Engineer: The target is the VapC45 PIN like domain-containing protein from Acetobacteraceae.

Target sequence: MRFVFDENHPPILARVVAPLGELDGHNVTSVRDLGIAGMKDVELFGVLVDDTVRTVLLTTDKAMSRRQHEVAAIRDTGAIVVVGCKGWNQQGDVIERARHLVWWWPMMVQCAGNADRGSFLELPWSSKVAMLKRWRA

Starting nanobody, numbered sequentially: QVQLVESGGGLVRPGGSLRLSCAASGSDFIAAVMGWYRQAPGKQRELVARITSSGSIDYADSVKGRFTISRDNAKNAVYLQMNSLKPEDTAVYYCNALFRGRWLEAYWGQGTQVTVSS

Structure prediction before any mutation:
Amino acid sequence: MRFVFDENHPPILARVVAPLGELDGHNVTSVRDLGIAGMKDVELFGVLVDDTVRTVLLTTDKAMSRRQHEVAAIRDTGAIVVVGCKGWNQQGDVIERARHLVWWWPMMVQCAGNADRGSFLELPWSSKVAMLKRWRA
Amino acid sequence: QVQLVESGGGLVRPGGSLRLSCAASGSDFIAAVMGWYRQAPGKQRELVARITSSGSIDYADSVKGRFTISRDNAKNAVYLQMNSLKPEDTAVYYCNALFRGRWLEAYWGQGTQVTVSS
Repeated sequence: MRFVFDENHPPILARVVAPLGELDGHNVTSVRDLGIAGMKDVELFGVLVDDTVRTVLLTTDKAMSRRQHEVAAIRDTGAIVVVGCKGWNQQGDVIERARHLVWWWPMMVQCAGNADRGSFLELPWSSKVAMLKRWRA
Repeated sequence: QVQLVESGGGLVRPGGSLRLSCAASGSDFIAAVMGWYRQAPGKQRELVARITSSGSIDYADSVKGRFTISRDNAKNAVYLQMNSLKPEDTAVYYCNALFRGRWLEAYWGQGTQVTVSS
């Protein structure tokens, strides 16, 4: 799979988990590292659309709430969307968020790999790892 | 290894012109999205122009009508023609190549300085 962190996540979060993803043949990167941060939605959707490779977009509840009218267009790309819960960027500093991502990484990969294309999944802020639930969209 | 080398930067007076070149090697760039970005001191890197493999082009609003991006797939090169240059165009200009295949990868050049002043 390809995992793409959007501009709502610091690039360091993608870089922290990228070696873990590579162990299982997953590509992990960010829109900032690709040079497409702050671009028109057509550029992001051009990265998300691929019939041959399952792609996972990592974003936040706040970002998706601002883009609620675009949910259908994002779903139509066929990407799996993993949405950090409400207040995710306020729950801890970047180190704590990196630890949280590492802790949840195996479950998130499993859920994203098994989800229907265009599914929206929520990444909670919890120490108890469980299957990701559907995000309200 | 993929390498991108920018050239053609320099000092020019307001209203002048420059042509930037990006020589690309180490892969076939026909499928890549090629772009020019710039970074002025104390500012974030911003898009200037981008050209897709299908030939679709996008410009930053601040450069529309003055700058023209083009590519030569036979030479693995991308160009930026900069006309009617303004002091606000002063920055380091970077070439970027984005490969959107099974593995998403982006490559950046080292940059070339453009200075527009009297």

Analyst: Every structure and binding outcome here is a computed prediction, not a measurement.

Engineer: What happens if the binder takes arginine 50 to asparagine, arginine 100 to asparagine and leucine 104 to methionine?

Analyst: The modelled interaction gets weaker, and no reliable pose emerges. In the parent, CDR2's Arg50 forms a salt bridge with target Glu43. In CDR3, Arg100 lies against target Gly46 and Val47, and Leu104 against Arg2, Thr29, Leu34 and Val47. Any of these could matter.

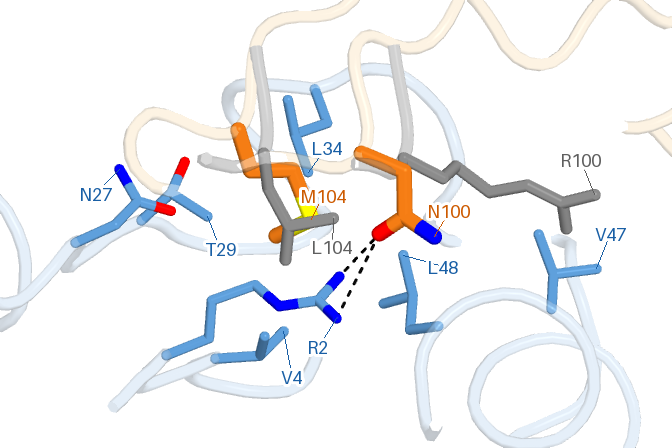
Leucine 104 to methionine and arginine 100 to asparagine near target Arg2, Leu34 and Val47, with old side chains gray, new ones orange and target residues blue. Each close-up shows one of several predicted models, with close polar atoms joined by dashes; the discussion ignores those that don't recur across predictions.

Engineer: And arginine 50 to methionine with leucine 104 to arginine?

Analyst: This is expected to be a weaker binder, with uncertain placement. Methionine cannot keep the salt bridge, and Arg104 would bring charge to a partly greasy patch beside target Arg2. Either could hurt.

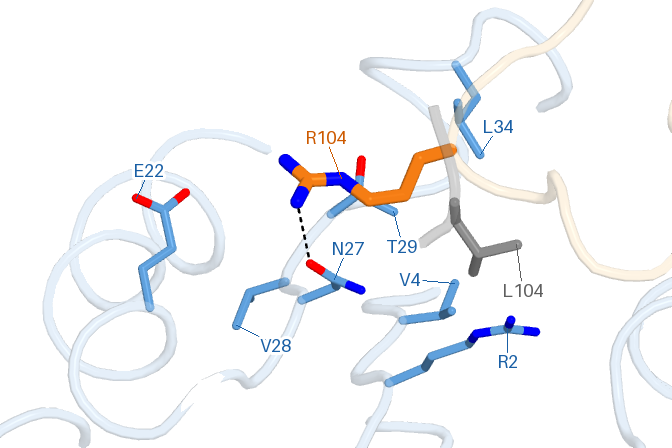
Leucine 104 to arginine near target Arg2, Thr29 and Leu34.

Engineer: What about leucine 104 to proline with glutamate 105 to lysine?

Analyst: The modelled interaction weakens, leaving no dependable pose. The parent's Glu105 only grazes target Leu34, but Leu104 makes a backbone hydrogen bond to target Asn27. Proline has no amide hydrogen and restricts the backbone, which might disrupt that pairing.

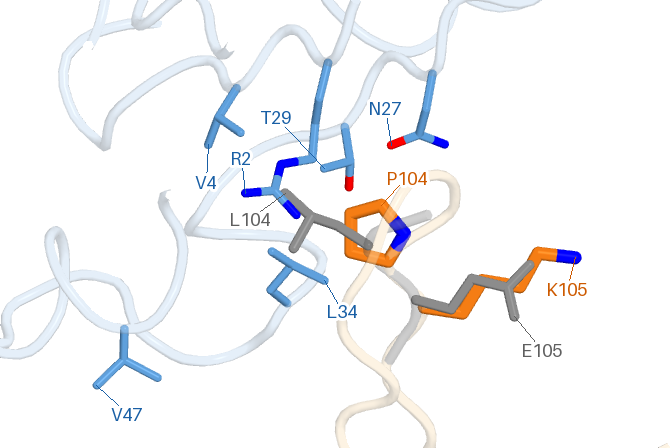
Leucine 104 to proline and glutamate 105 to lysine near target Asn27 and Leu34.

Engineer: Suppose leucine 104 to proline comes with glutamate 105 to valine.

Analyst: We again expect a weaker binder, without a trustworthy pose. The shared proline is the likelier cause, although both candidates also lose Glu105.

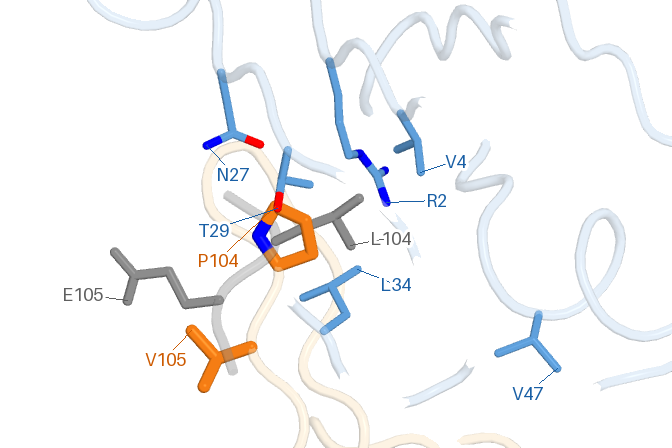
Leucine 104 to proline and glutamate 105 to valine near target Arg2, Asn27 and Leu34.

Engineer: How about aspartate 58 to phenylalanine and alanine 106 to glycine?

Analyst: The modelled interaction is weaker, and the pose unresolved. Phenylalanine cannot replace the salt bridge from CDR2's Asp58 to target Lys40, while glycine removes the methyl group resting on target Leu34. The starting design stays the parent.

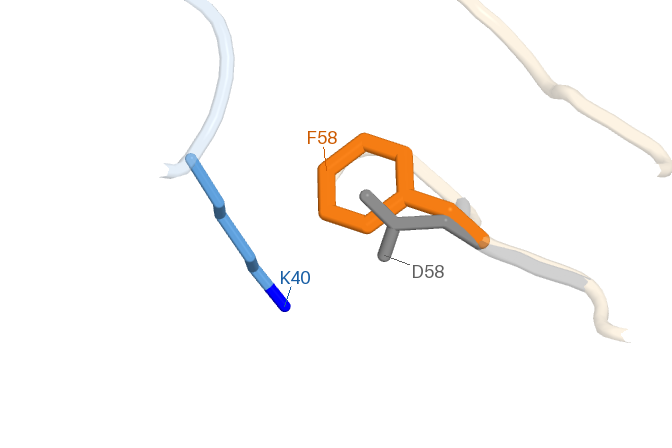
Aspartate 58 to phenylalanine near target Lys40, with the candidate overlaid on the parent's pose.

Engineer: What do arginine 50 to proline and tryptophan 103 to glycine do?

Analyst: The modelled interaction gets stronger, making this the parent. Pro50 gives up the salt bridge and only brushes target Met39 and Glu43. Gly103 loses tryptophan's packing on target Glu22, Gly25, His26 and Asn27. But the pose shifts: binder Val33 meets Met39, Thr52 meets Val47, and Arg100 hydrogen-bonds to Val47's backbone. Shedding bulk may let the binder settle differently, though neither substitution is isolated.

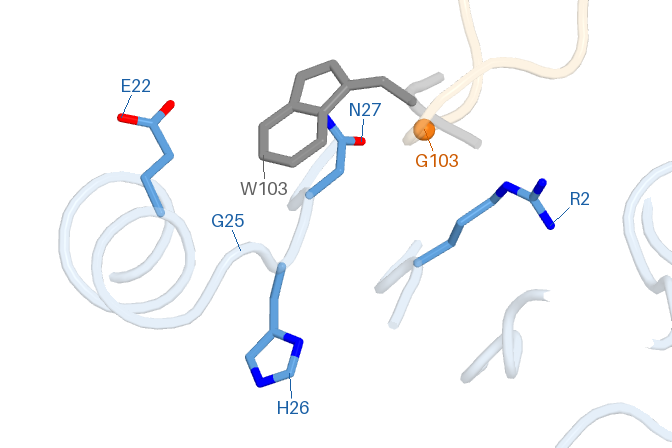
Tryptophan 103 to glycine near target Glu22, Gly25, His26 and Asn27.

Engineer: And serine 54 to glycine with glutamate 105 to tyrosine?

Analyst: This candidate is expected to be a stronger binder and becomes the parent. Neither position touches the target steadily before or after, so contacts don't explain the gain.

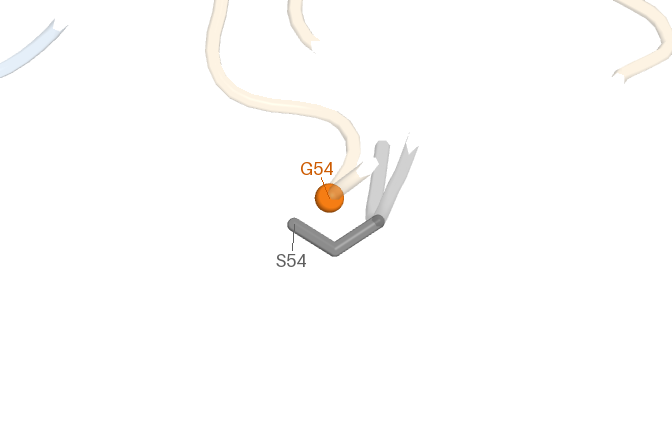
Serine 54 to glycine, with no target residue near enough to draw.

Engineer: What about phenylalanine 29 to leucine and proline 50 to arginine?

Analyst: The modelled interaction gets much weaker. The pose moves, yet Arg50 lies against target Met39 as proline does. Position 29, in CDR1, has no steady target contact either way. Phe29 might support that loop, but the contacts leave the cause open.

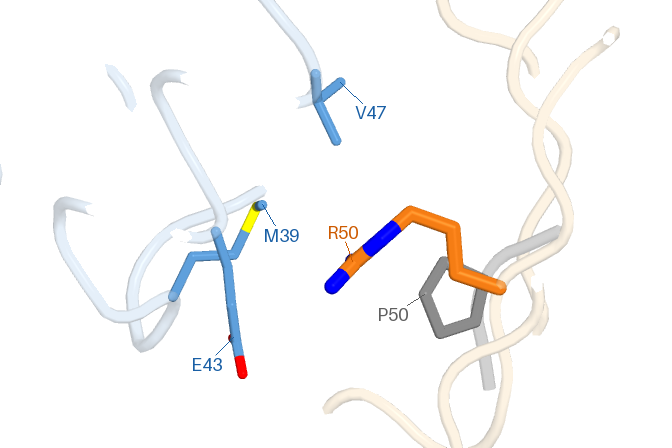
Proline 50 to arginine near target Met39, Glu43 and Val47, with the parent overlaid on the new pose.

Engineer: How do valine 33 to methionine and aspartate 58 to histidine fare?

Analyst: We expect a weaker binder. Met33 keeps valine's contact with target Met39 and reaches Ile36, but binder Leu98 loses Ile36, so the longer side chain may just displace a neighbour. His58 also drops aspartate's faint contact with target Lys40.

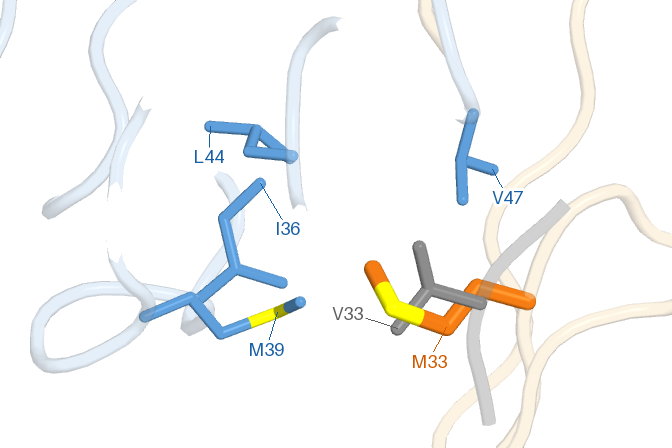
Valine 33 to methionine near target Ile36 and Met39.

Engineer: Consider aspartate 58 to tyrosine, leucine 98 to histidine and arginine 100 to histidine.

Analyst: The modelled interaction weakens sharply, with no reliable pose. In the parent, Leu98 covers target Leu34 and Ile36, a greasy surface less suited to histidine. Arg100 forms a salt bridge with target Asp50 and hydrogen-bonds to the backbone of Val47 and Val49. Shorter, mostly neutral histidine probably cannot do the same.

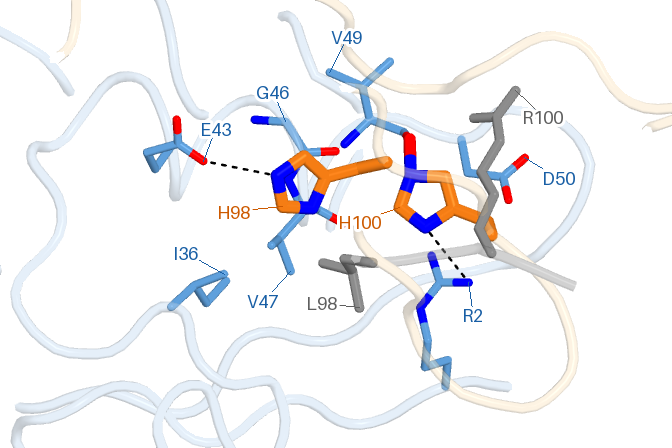
Arginine 100 to histidine and leucine 98 to histidine near target Ile36, Val47, Val49 and Asp50.

Engineer: And threonine 52 to serine with glycine 101 to glutamine?

Analyst: That is expected to be a far weaker binder. Without threonine's methyl group, Ser52 hardly reaches target Val47. Gln101 keeps the backbone hydrogen bond to target Arg2, though it might strain a turn that suits glycine. The loss comes despite binder Tyr37 gaining target Ile36 and Asp58 regaining its salt bridge with Lys40.

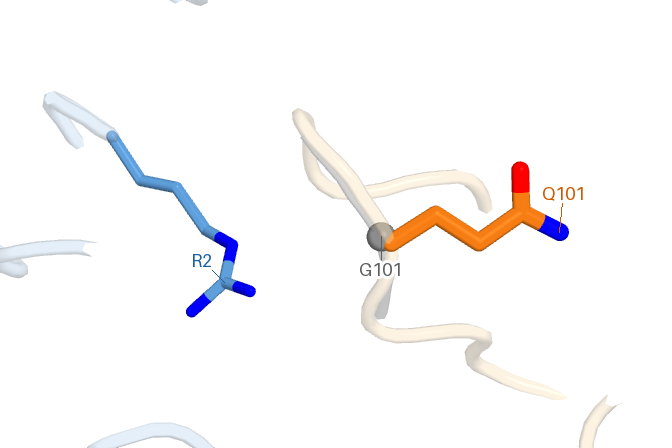
Glycine 101 to glutamine beside target Arg2.

Engineer: What about arginine 102 to glutamine and glycine 103 to proline?

Analyst: The modelled interaction gets weaker. Both original residues only skim the target, whereas Gln102 hydrogen-bonds to the backbone of target Met1 and Gly25, and Pro103 rests on Asn27. However, binder Leu98 loses target Ile36. The loop may gain contacts at its tip at a cost to its base.

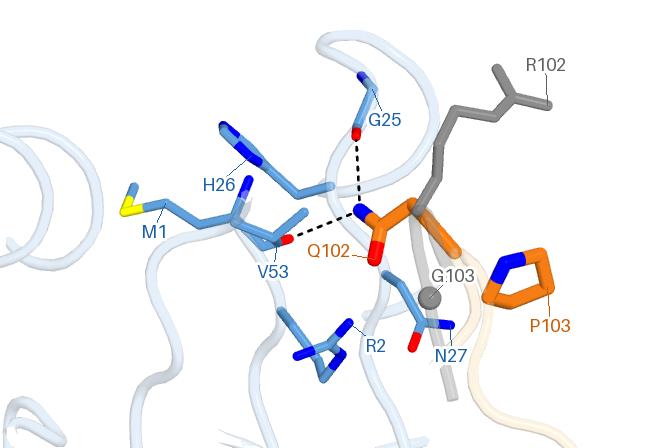
Arginine 102 to glutamine and glycine 103 to proline near target Met1, Gly25 and Asn27.

Engineer: Suppose we take aspartate 58 to asparagine, arginine 100 to glutamine and glycine 103 to tryptophan.

Analyst: A much weaker binder is expected, with no settled pose. Asp58 and Gly103 make only light contact in the parent, while neutral Gln100 cannot form the salt bridge to target Asp50. The restored tryptophan might also crowd the shifted loop.

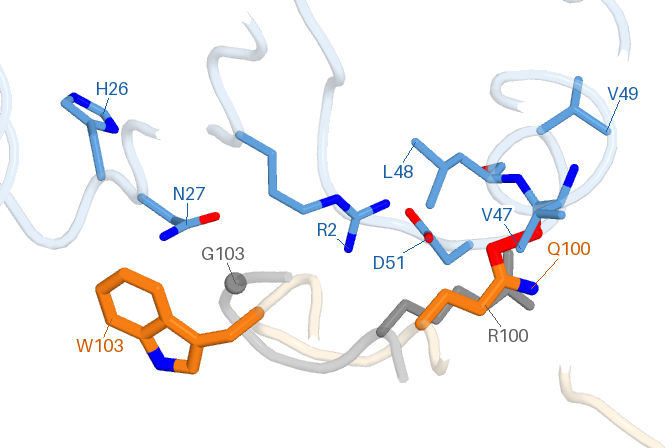
Arginine 100 to glutamine and glycine 103 to tryptophan near target Arg2, Asn27 and Val47.

Engineer: And serine 53 to glutamine, arginine 100 to tyrosine and glycine 103 to arginine?

Analyst: The modelled interaction becomes far weaker and cannot be placed with confidence. The parent's Ser53 only grazes target Val47. Losing Arg100's charge and hydrogen bonds is a plausible cause, as is putting Arg103 near target Arg2.

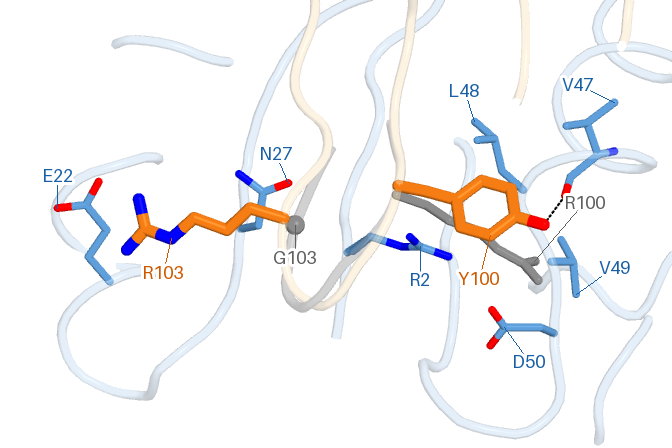
Arginine 100 to tyrosine and glycine 103 to arginine near target Arg2, Val47 and Asp50.

Engineer: What comes of alanine 32 to aspartate, proline 50 to arginine and serine 53 to lysine?

Analyst: The modelled interaction gets stronger, and this becomes the parent. Where proline rests on target Met39, Arg50 also covers Ile36 and hydrogen-bonds to the backbone of Gly35 and Ala37. Asp32 and Lys53 lose their predecessors' light contacts around target Val47. Elsewhere, binder Val33 gains Ile36, Ser56 hydrogen-bonds to Glu43, and Arg100 to Gly46's backbone. Arginine suits exposed backbone carbonyls, but it fares badly alongside Leu29, so its value probably depends on context.

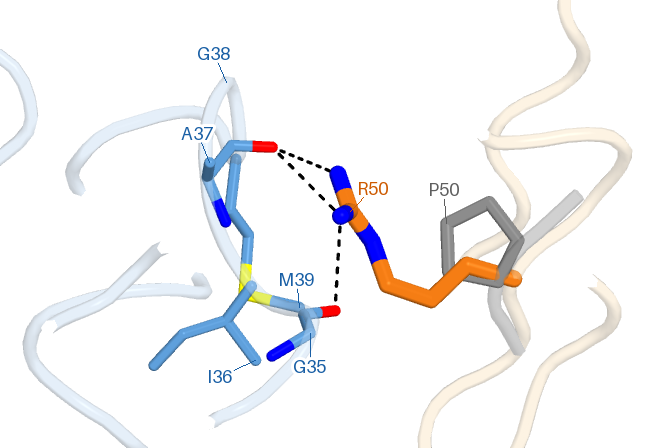
Proline 50 to arginine near target Gly35, Ile36, Ala37 and Met39, with the parent overlaid on the new pose.

Engineer: How about valine 33 to isoleucine and arginine 50 to glycine?

Analyst: It is expected to be a much weaker binder. Gly50 loses arginine's hydrogen bonds and scarcely reaches target Met39, while Ile33 keeps Met39 but loses Ile36. Binder Ser56 and Arg100 also lose packing. New contacts from framework Tyr37 and Leu47 apparently cannot compensate.

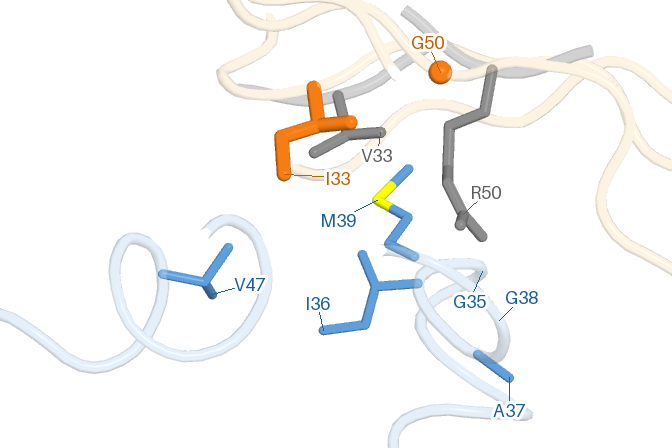
Valine 33 to isoleucine and arginine 50 to glycine near target Gly35, Ile36, Ala37 and Met39.

Engineer: And leucine 104 to lysine with tyrosine 105 to tryptophan?

Analyst: The modelled interaction is far weaker, without a credible pose. The parent's Tyr105 is peripheral, but Leu104 sits against target Arg2, Leu34 and Leu48. Lysine would put a positive charge between greasy side chains and another positive charge, making it the likelier cause.

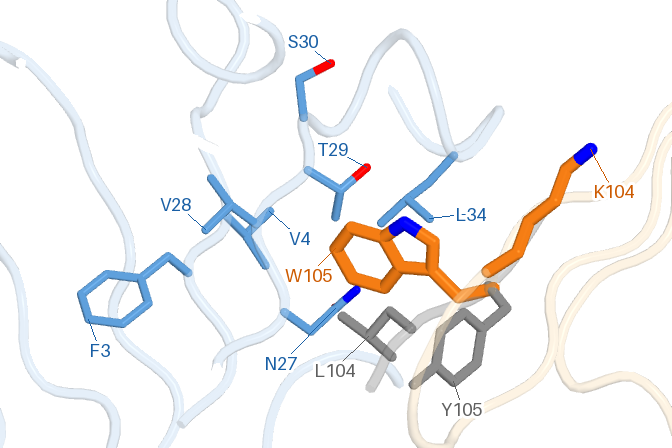
Tyrosine 105 to tryptophan and leucine 104 to lysine near target Asn27, Thr29 and Leu34, with the candidate overlaid on the parent's pose.

Engineer: What about valine 33 to leucine, arginine 50 to asparagine and leucine 104 to tyrosine?

Analyst: We expect a much weaker binder. Tyr104 keeps leucine's contacts, adds target Val4 and Thr29, and hydrogen-bonds to Leu48's backbone, while binder Asp58 engages Lys40. But short Asn50 loses arginine's hydrogen bonds, Leu33 trades target Ile36 for Val47, Leu98 loses Ile36, and Ser56 loses Glu43. Those losses seem to outweigh the gains.

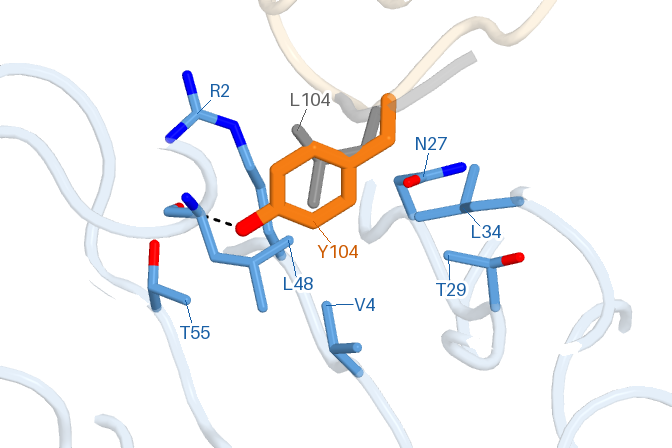
Leucine 104 to tyrosine near target Val4, Thr29, Leu34 and Leu48.

Engineer: Which design comes out best overall?

Analyst: The current parent, which has a confidently predicted interface and is expected to be a far stronger binder than the start. It carries Asp32, Lys53, Gly54, Gly103 and Tyr105, with arginine restored at 50.

Its sequence is: QVQLVESGGGLVRPGGSLRLSCAASGSDFIADVMGWYRQAPGKQRELVARITKGGSIDYADSVKGRFTISRDNAKNAVYLQMNSLKPEDTAVYYCNALFRGRGLYAYWGQGTQVTVSS

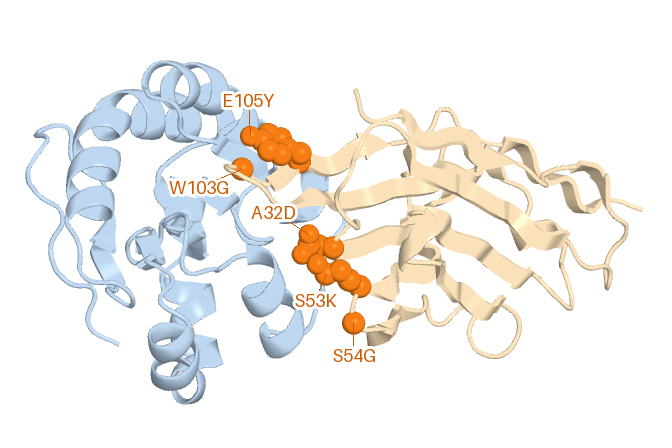
The whole final complex, with the target pale blue, the binder pale orange and side chains that differ from the start as orange spheres.

Engineer: So what does this target want from a binder?

Analyst: The predictions favor long hydrogen-bond donors at two sites: binder Arg50 reaching the backbone of target Gly35 and Ala37, and Arg100 reaching the backbone of Gly46, Val47 and Val49 while pairing with Asp50. They favor moderately sized hydrophobic side chains, Val33, Leu98, Leu104 and Ala106, over target Leu34, Ile36, Met39 and Leu48. Binder Gly101 and Leu104 make backbone bonds to target Arg2 and Asn27, framework Tyr37 and Trp108 rest on Gly35, and Ser56 hydrogen-bonds to Glu43.

They disfavor replacing Arg100, putting charge or proline at 104, enlarging Val33, Gly101 or Gly103, and shortening Arg50 once it grips the target's loop. Extra contacts appear to be a poor trade when packing on target Ile36 is lost. Since every candidate combines substitutions, these preferences remain inferences.